The target was a Roadblock/LC7 family protein from Nitrosopumilus. Its site was a largely helical surface, where methionine, leucine and phenylalanine side chains lay among charged and polar ones, with a loop alongside.

The target's sequence was: MQNLCDKILDLQHVRFAGLISDNGNLYAGGFKKNTAPMVSEKNRQMMYMRFALESSFRKDFDDSFGAFRCSTIQREKISIITINICNYILLVFTEPRIDLQTKVKEIQNIIDDDKRNFLNNLFEKNDM

The starting design, a minibinder of 77 residues, was: GDRTAKEIERILEASGSKDLQGFFAILKRAMQKGDYSKKVMLRLRLVLKIAAFSLEEQGNDDVADETDRLVKELFDN

Folding the sequences together gives this model.
């Protein structure tokens, strides 16, 4: 969980890596050390909720198009990657104007390497 | 029901967010067809919480507080 986010934060050009629950809460992760957030903590909480809401609506077409897996968003000052993992969203902020296809592949490789441990840890933290 | 939906619509109009209004229109149709699934209710909760944060950012604290109370009433039993 935190180990997954920490590994992603070690990648070049990554500013933030966090796991957002389907309730819109930051479950694990955060900003890379010595990285200044660009928006207030309150506005980040709103952002997490918006990503959770938008991801949930995108899944409405899963029966037709297959599972919604990931998205990339390019902005002038930052780029954003989302990757769905079970009922969580891995949210990653990167520097702008990077090769996002390569970065997604790097992140997916980290996820795949940790996939059993990540899923086991989530289910062990479990259903209460 | 119908009274609660009108209250939500007024809150979202006050927030000024066309996105949230659009999301609620979709959820309203689902609920009118009897779909009160966990998925629909989680989406509704998120719409209202985002609206409350937006209203606070705008300085409309009275409507934000009303929204927070509505969330409590609908989801915290």
């Amino acid at each position: 969980m935190q180990n997954l986010c920490d590994k992603i934060l070690d990648l070049q050009h990554v500013r933030f890596a966090g796991l957002i629950s389907d309730n819109g809460n930051l479950y694990a992760g955060g900003f890379k050390k010595n990285t200044a957030p660009m928006v207030s903590e309150k506005n980040r909480q709103m952002m997490y909720m918006r990503f959770a809401l938008e991801s949930s609506f995108r899944k409405d077409f899963d029966d037709s198009f297959g599972a919604f897996r990931c998205s990339t968003i390019q902005r002038e000052k930052i780029s954003i990657i989302t990757i769905n993992i079970c009922n969580y969203i891995l949210l990653v902020f990167t520097e702008p104007r990077i090769d996002l296809q390569t970065k997604v592949k790097e992140i997916q490789n980290i996820i795949d390497d940790d996939k059993r441990n990540f899923l086991n840890n989530l289910f062990e933290k479990n259903d209460m | 029901g119908d009274r609660t939906a009108k209250e939500i619509e007024r809150i979202l109009e006050a927030s000024g967010s066309k996105d949230l209004q659009g999301f609620f229109a979709i959820l309203k149709r689902a609920m009118q067809k009897g779909d009160y699934s966990k998925k629909v209710m989680l989406r509704l909760r998120l719409v209202l919480k985002i609206a409350a944060f937006s209203l606070e950012e705008q300085g409309n604290d009275d409507v934000a507080d009303e929204t927070d109370r509505l969330v409590k009433e609908l989801f915290d039993n």

All structures and effects on binding described here came from computation rather than experiment. In the starting model, the binder's second and third helices covered the target's M46, M49, L53 and F57, and formed salt bridges with its K42, R50 and D60. Each candidate was made from the best design so far and compared with it.

The first candidate carried I50E, in the third helix, and the modelled interaction became much weaker. The isoleucine had rested against the target's M46, M49, R50 and L53. Glutamate formed a salt bridge with R50 but lost the three hydrophobic partners, and the binder's K49 also came away from target M49. An ion pair was apparently a poor exchange for that much nonpolar contact.

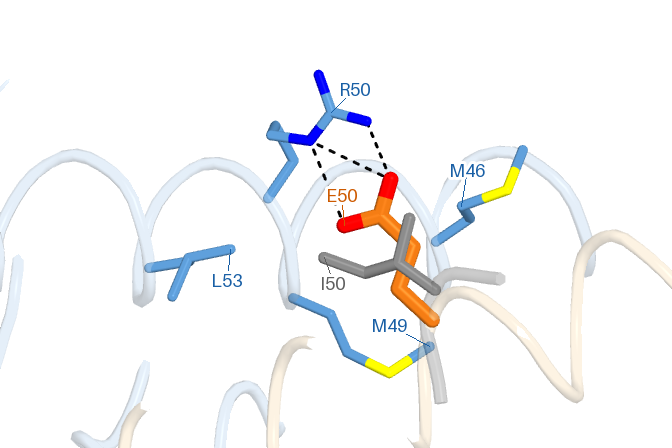
The I50E substitution, with the old side chain in gray, the new one in orange, and target residues M46, M49, R50 and L53 in blue. Here and below, any dashes link polar atoms that lie close in one sampled model; the description keeps to bonds found in a majority of the models.

R43K, in the same helix, was predicted to weaken binding. Lysine preserved the arginine's salt bridge with target D60 and its contacts with L53, S56 and F57, but not its hydrogen bonds to the side chain and backbone of S56. The binder's E56 also lost its packing against target K42. Charge alone seemed insufficient here, probably because arginine's broad guanidinium group can serve several hydrogen-bond acceptors at once.

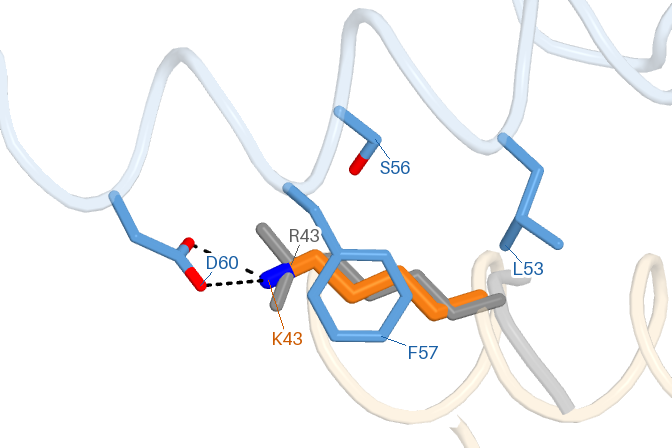
R43K beside target residues L53, S56, F57 and D60.

Shortening an acidic side chain in the third helix, with E57D, left the modelled interaction about the same. Glutamate had only grazed the target's N43, and aspartate made similarly faint contact with K42 and N43. The starting design was retained.

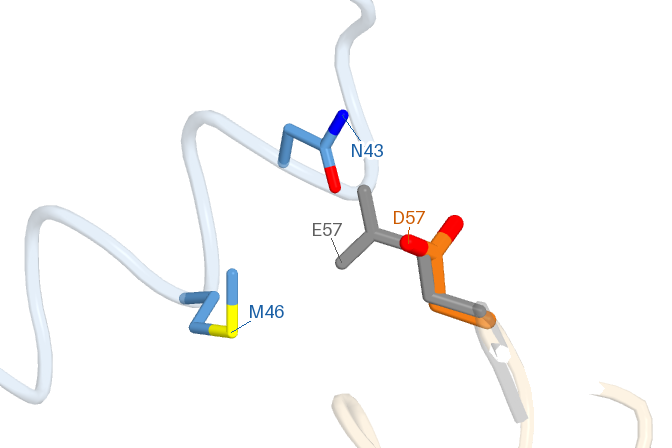
E57D with the target's N43 and M46.

With L20R, in the second helix, the design was far less likely to bind, by the model. The leucine had lain at the fringe of the target's R50 and L53. The variant could not be placed reliably on the target, so no new contacts could explain the result. Repulsion from R50, or disturbance of the binder's own core, may have contributed.

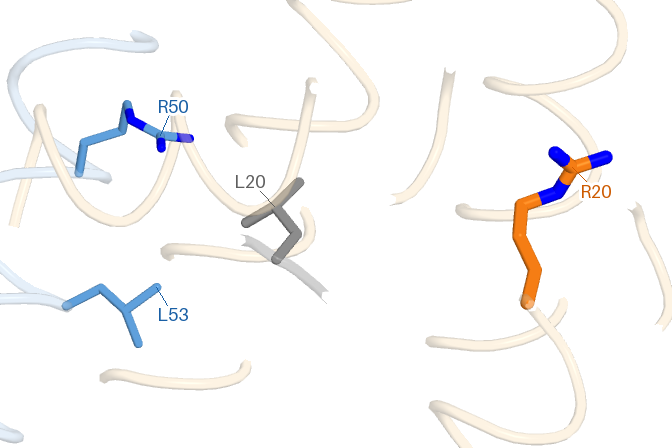
The L20R variant laid onto the earlier design's pose, near target R50 and L53.

The third-helix substitution L42Y was predicted to destabilize the complex. Leucine had scarcely reached the target's loop residues D22 and N23, whereas tyrosine lay against D22 and hydrogen-bonded to its backbone. These added contacts did not account for the loss.

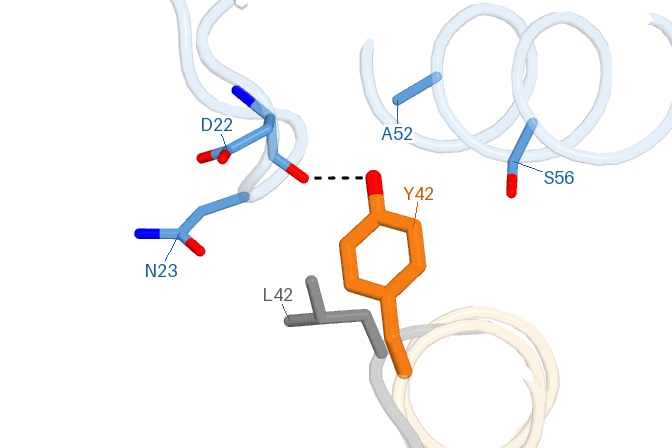
L42Y with target residues D22, N23, A52 and S56.

V47E, also in the third helix, made the modelled interaction much weaker. Both side chains touched the target's L53, and the variant even gained contacts, between binder F23 and target E54 and between binder L42 and target D22 and N23. The likely cost was that of stripping water from a carboxylate and setting it against a leucine, with no positive partner to compensate.

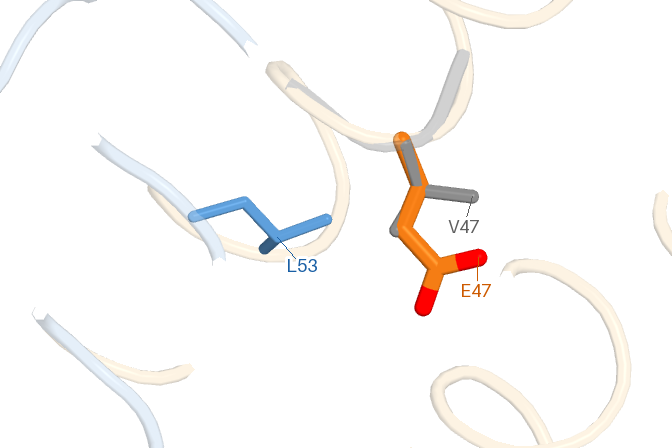
V47E next to the target's L53.

F23Y added a hydroxyl group to a ring in the second helix and was predicted to strengthen binding. Tyrosine lay against the target's L53 and F57 just as phenylalanine had, and no new hydrogen bond appeared, so the contacts left the gain unexplained. This candidate became the best design so far, and Y23 was carried forward.

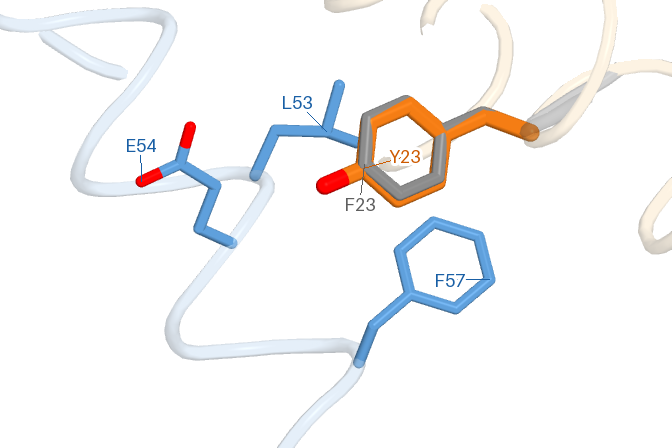
F23Y with target residues L53, E54 and F57.

The next candidate combined D19A and Y23R in the second helix, and was less likely to bind, by the model. Alanine gave up the aspartate's salt bridge with target R50 and found no lasting contact in its place. Arginine at position 23 still met the target's F57 but no longer L53. Either loss could have mattered, and their effects could not be separated.

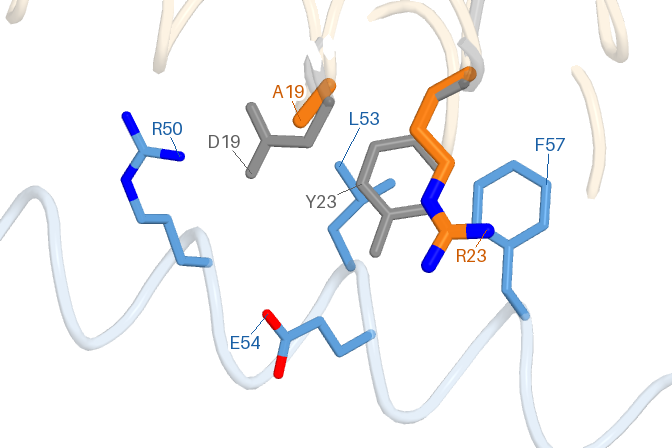
Y23R and D19A with the target's R50, L53, E54 and F57.

Reversing the charge at binder position 43, with R43D, was predicted to destabilize the complex. Aspartate kept contact with target L53 and F57 and a hydrogen bond to S56, but lost the bond to the S56 backbone and the salt bridge with D60, whose charge it now shared. Taken with the lysine variant, this suggested that the position depended on both arginine's charge and its hydrogen-bonding geometry.

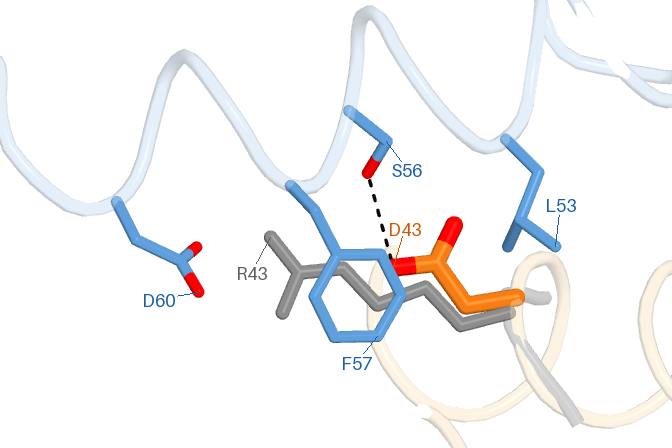
R43D among target residues L53, S56, F57 and D60.

When I50W and E57L were introduced together in the third helix, the modelled interaction grew much weaker. Tryptophan kept the target's M46, R50 and L53 as neighbors but lost M49, while leucine settled against target N43 and M46, where glutamate had made little contact. The bulky indole may have fitted poorly in a space suited to isoleucine, although neither substitution was examined alone.

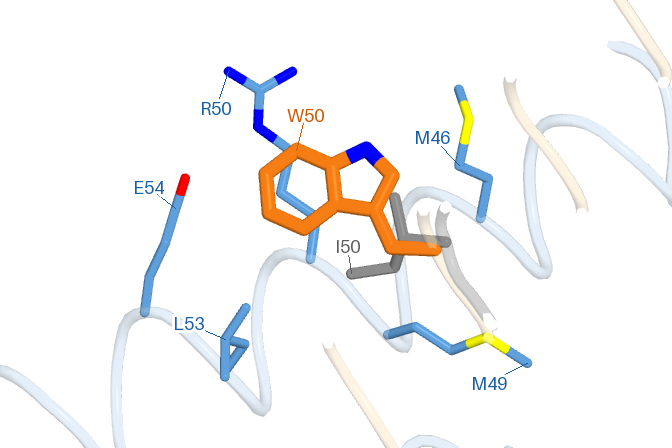
I50W with target residues M46, M49, R50, L53 and E54.

L42T made no appreciable difference to predicted binding and was not kept. In the best design so far, the leucine now rested on the target's D22 and N23, and the smaller threonine only brushed them. Close packing from this position onto the loop therefore seemed to contribute little.

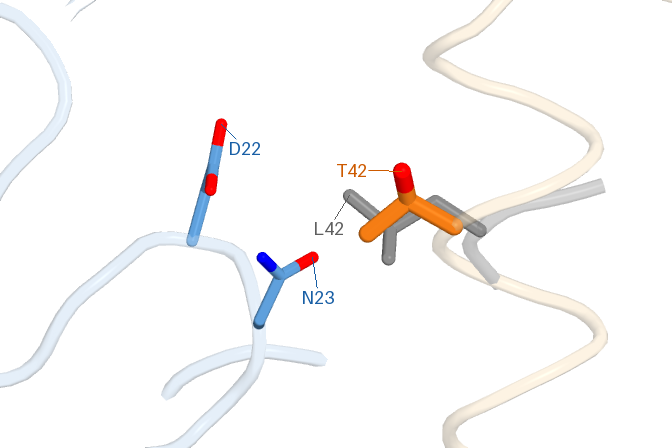
L42T beside the target's D22 and N23.

Replacing an acid with an amide, E57N was predicted to stabilize the complex. Where glutamate had hardly reached target N43, asparagine hydrogen-bonded to both K42 and N43, although the binder's F53 lost a contact with target Q45. Aspartate, of nearly the same size, had earlier brought no gain, which pointed to the amide's ability to donate as well as accept hydrogen bonds. N57 joined Y23 in the best design so far.

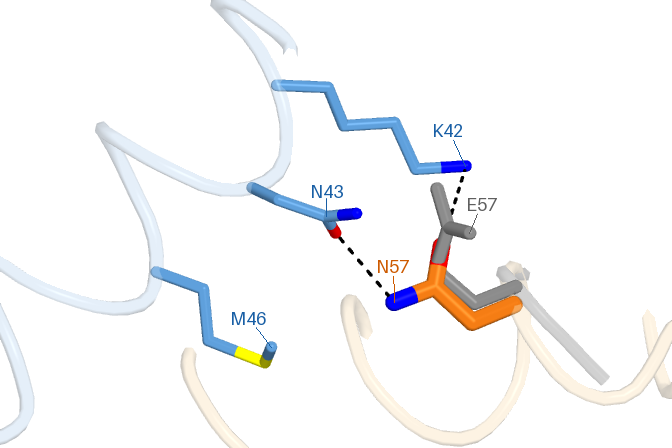
E57N with target residues K42, N43 and M46.

A candidate with K49M and N57Y, both in the third helix, was less likely to bind, by the model. The binder's new methionine lay against the target's M49, as the lysine had. Tyrosine touched target N43 but made neither of the asparagine's hydrogen bonds. Their loss was a plausible cause, though a contribution from K49M could not be excluded.

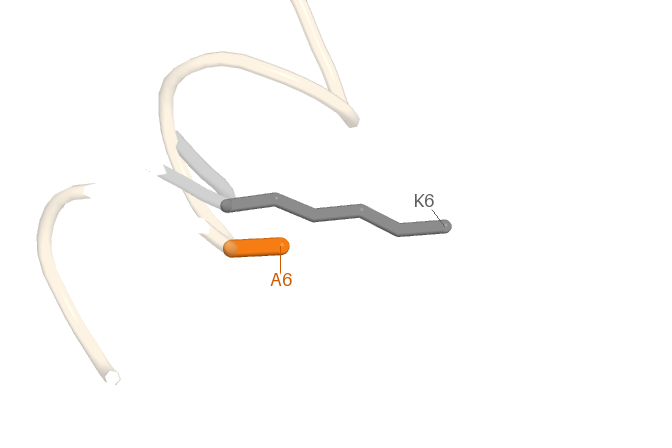
K6A.

Correction of order is needed here: the candidate with K49M and N57Y came after one carrying K6A, in the first helix, which left the modelled interaction essentially unchanged and was not kept. Neither lysine nor alanine at that position made lasting contact with the target. The K49M and N57Y pair that followed it was likewise set aside.

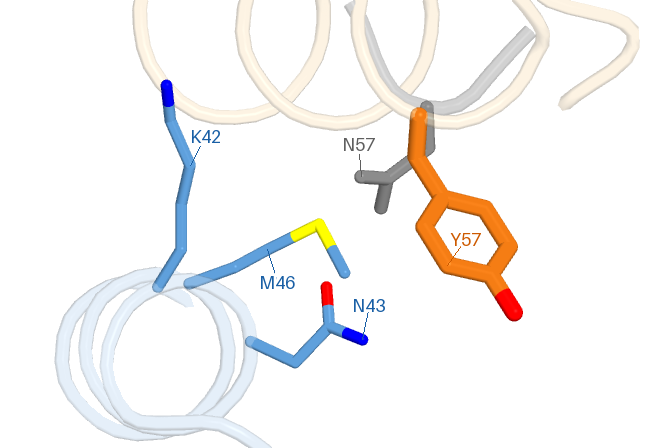
N57Y with the target's K42, N43 and M46.

S17D, in the loop before the binder's second helix, was predicted neither to strengthen nor to weaken binding. Serine had only skimmed the target's R50, and aspartate formed a salt bridge with it, but the binder's D19 lost its own bridge to that arginine. One ion pair had apparently replaced another, and the candidate was not adopted.

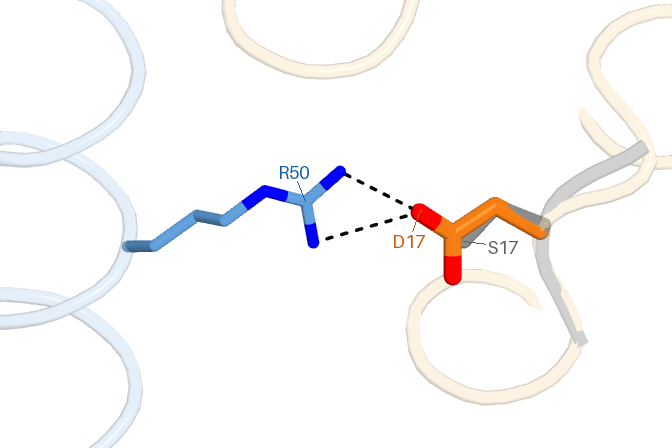
S17D next to target R50.

Pairing S17D with R45W, in the third helix, made the modelled interaction stronger. The binder's D17 again took over from D19 as the partner of target R50. Tryptophan lay against the target's N23 and M49, where arginine had merely grazed N23, and binder L46 gained a contact with N23 too. Since S17D alone had been neutral, the gain probably came from the indole spanning the target's loop and helix, though R45W was never tried without S17D. Both substitutions were carried forward.

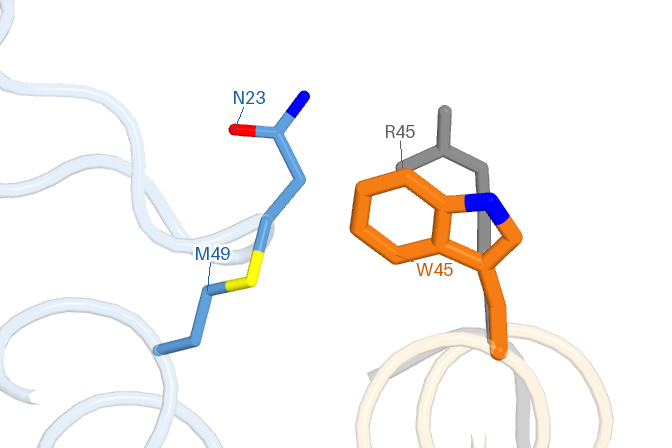
R45W with target residues N23 and M49.

The adjacent substitutions L42K and R43H were predicted to destabilize the complex greatly. In place of leucine's packing on the target's loop, lysine made a salt bridge with D22, which it still lay against, and a hydrogen bond with N23. Histidine kept contact with target L53, S56 and F57 and a hydrogen bond to S56, but lost the D60 salt bridge and the bond to the S56 backbone. That loss agreed with the other replacements of R43, but the size of the effect could not be assigned to either substitution alone.

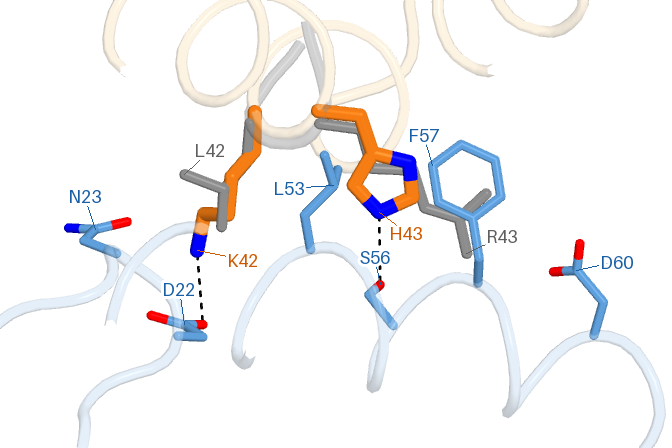
R43H and L42K with the target's D22, N23, L53, S56, F57 and D60.

The best design overall carried S17D, F23Y, R45W and E57N. By the model, it was far more likely to bind than the starting design, and its interface was predicted with confidence.

Its sequence was: GDRTAKEIERILEASGDKDLQGYFAILKRAMQKGDYSKKVMLRLWLVLKIAAFSLENQGNDDVADETDRLVKELFDN

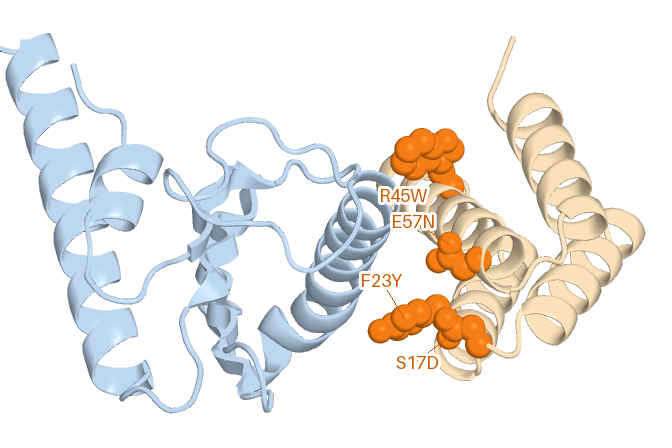
The whole final complex, with the target in pale blue, the binder in pale orange, and the side chains that differ from the start as orange spheres.

Against this target, the predictions favored a nonpolar center covering M46, M49, L53 and F57. The binder supplied it through L46, V47, I50 and F53 on the third helix and Y23, I26 and L27 on the second, although only positions 23, 47 and 50 among these were varied. Tyrosine was preferred to phenylalanine at 23, and tryptophan at 45 appeared to extend the covered surface to the target's loop. Around that center, the model favored closely matched polar groups: arginine at binder position 43 for target S56 and D60, and asparagine at 57 for target K42 and N43. An acid at either 17 or 19 served about equally well as the partner of target R50.

The predictions argued against putting a charge in place of the binder's L20, V47 or I50, against replacing R43, and against tyrosine at 42. Less certainly, because they came with other substitutions, large aromatic rings at 50 and 57 were also disfavored. A new salt bridge or hydrogen bond did not by itself ensure stronger predicted binding, particularly when it came at the expense of an existing interaction.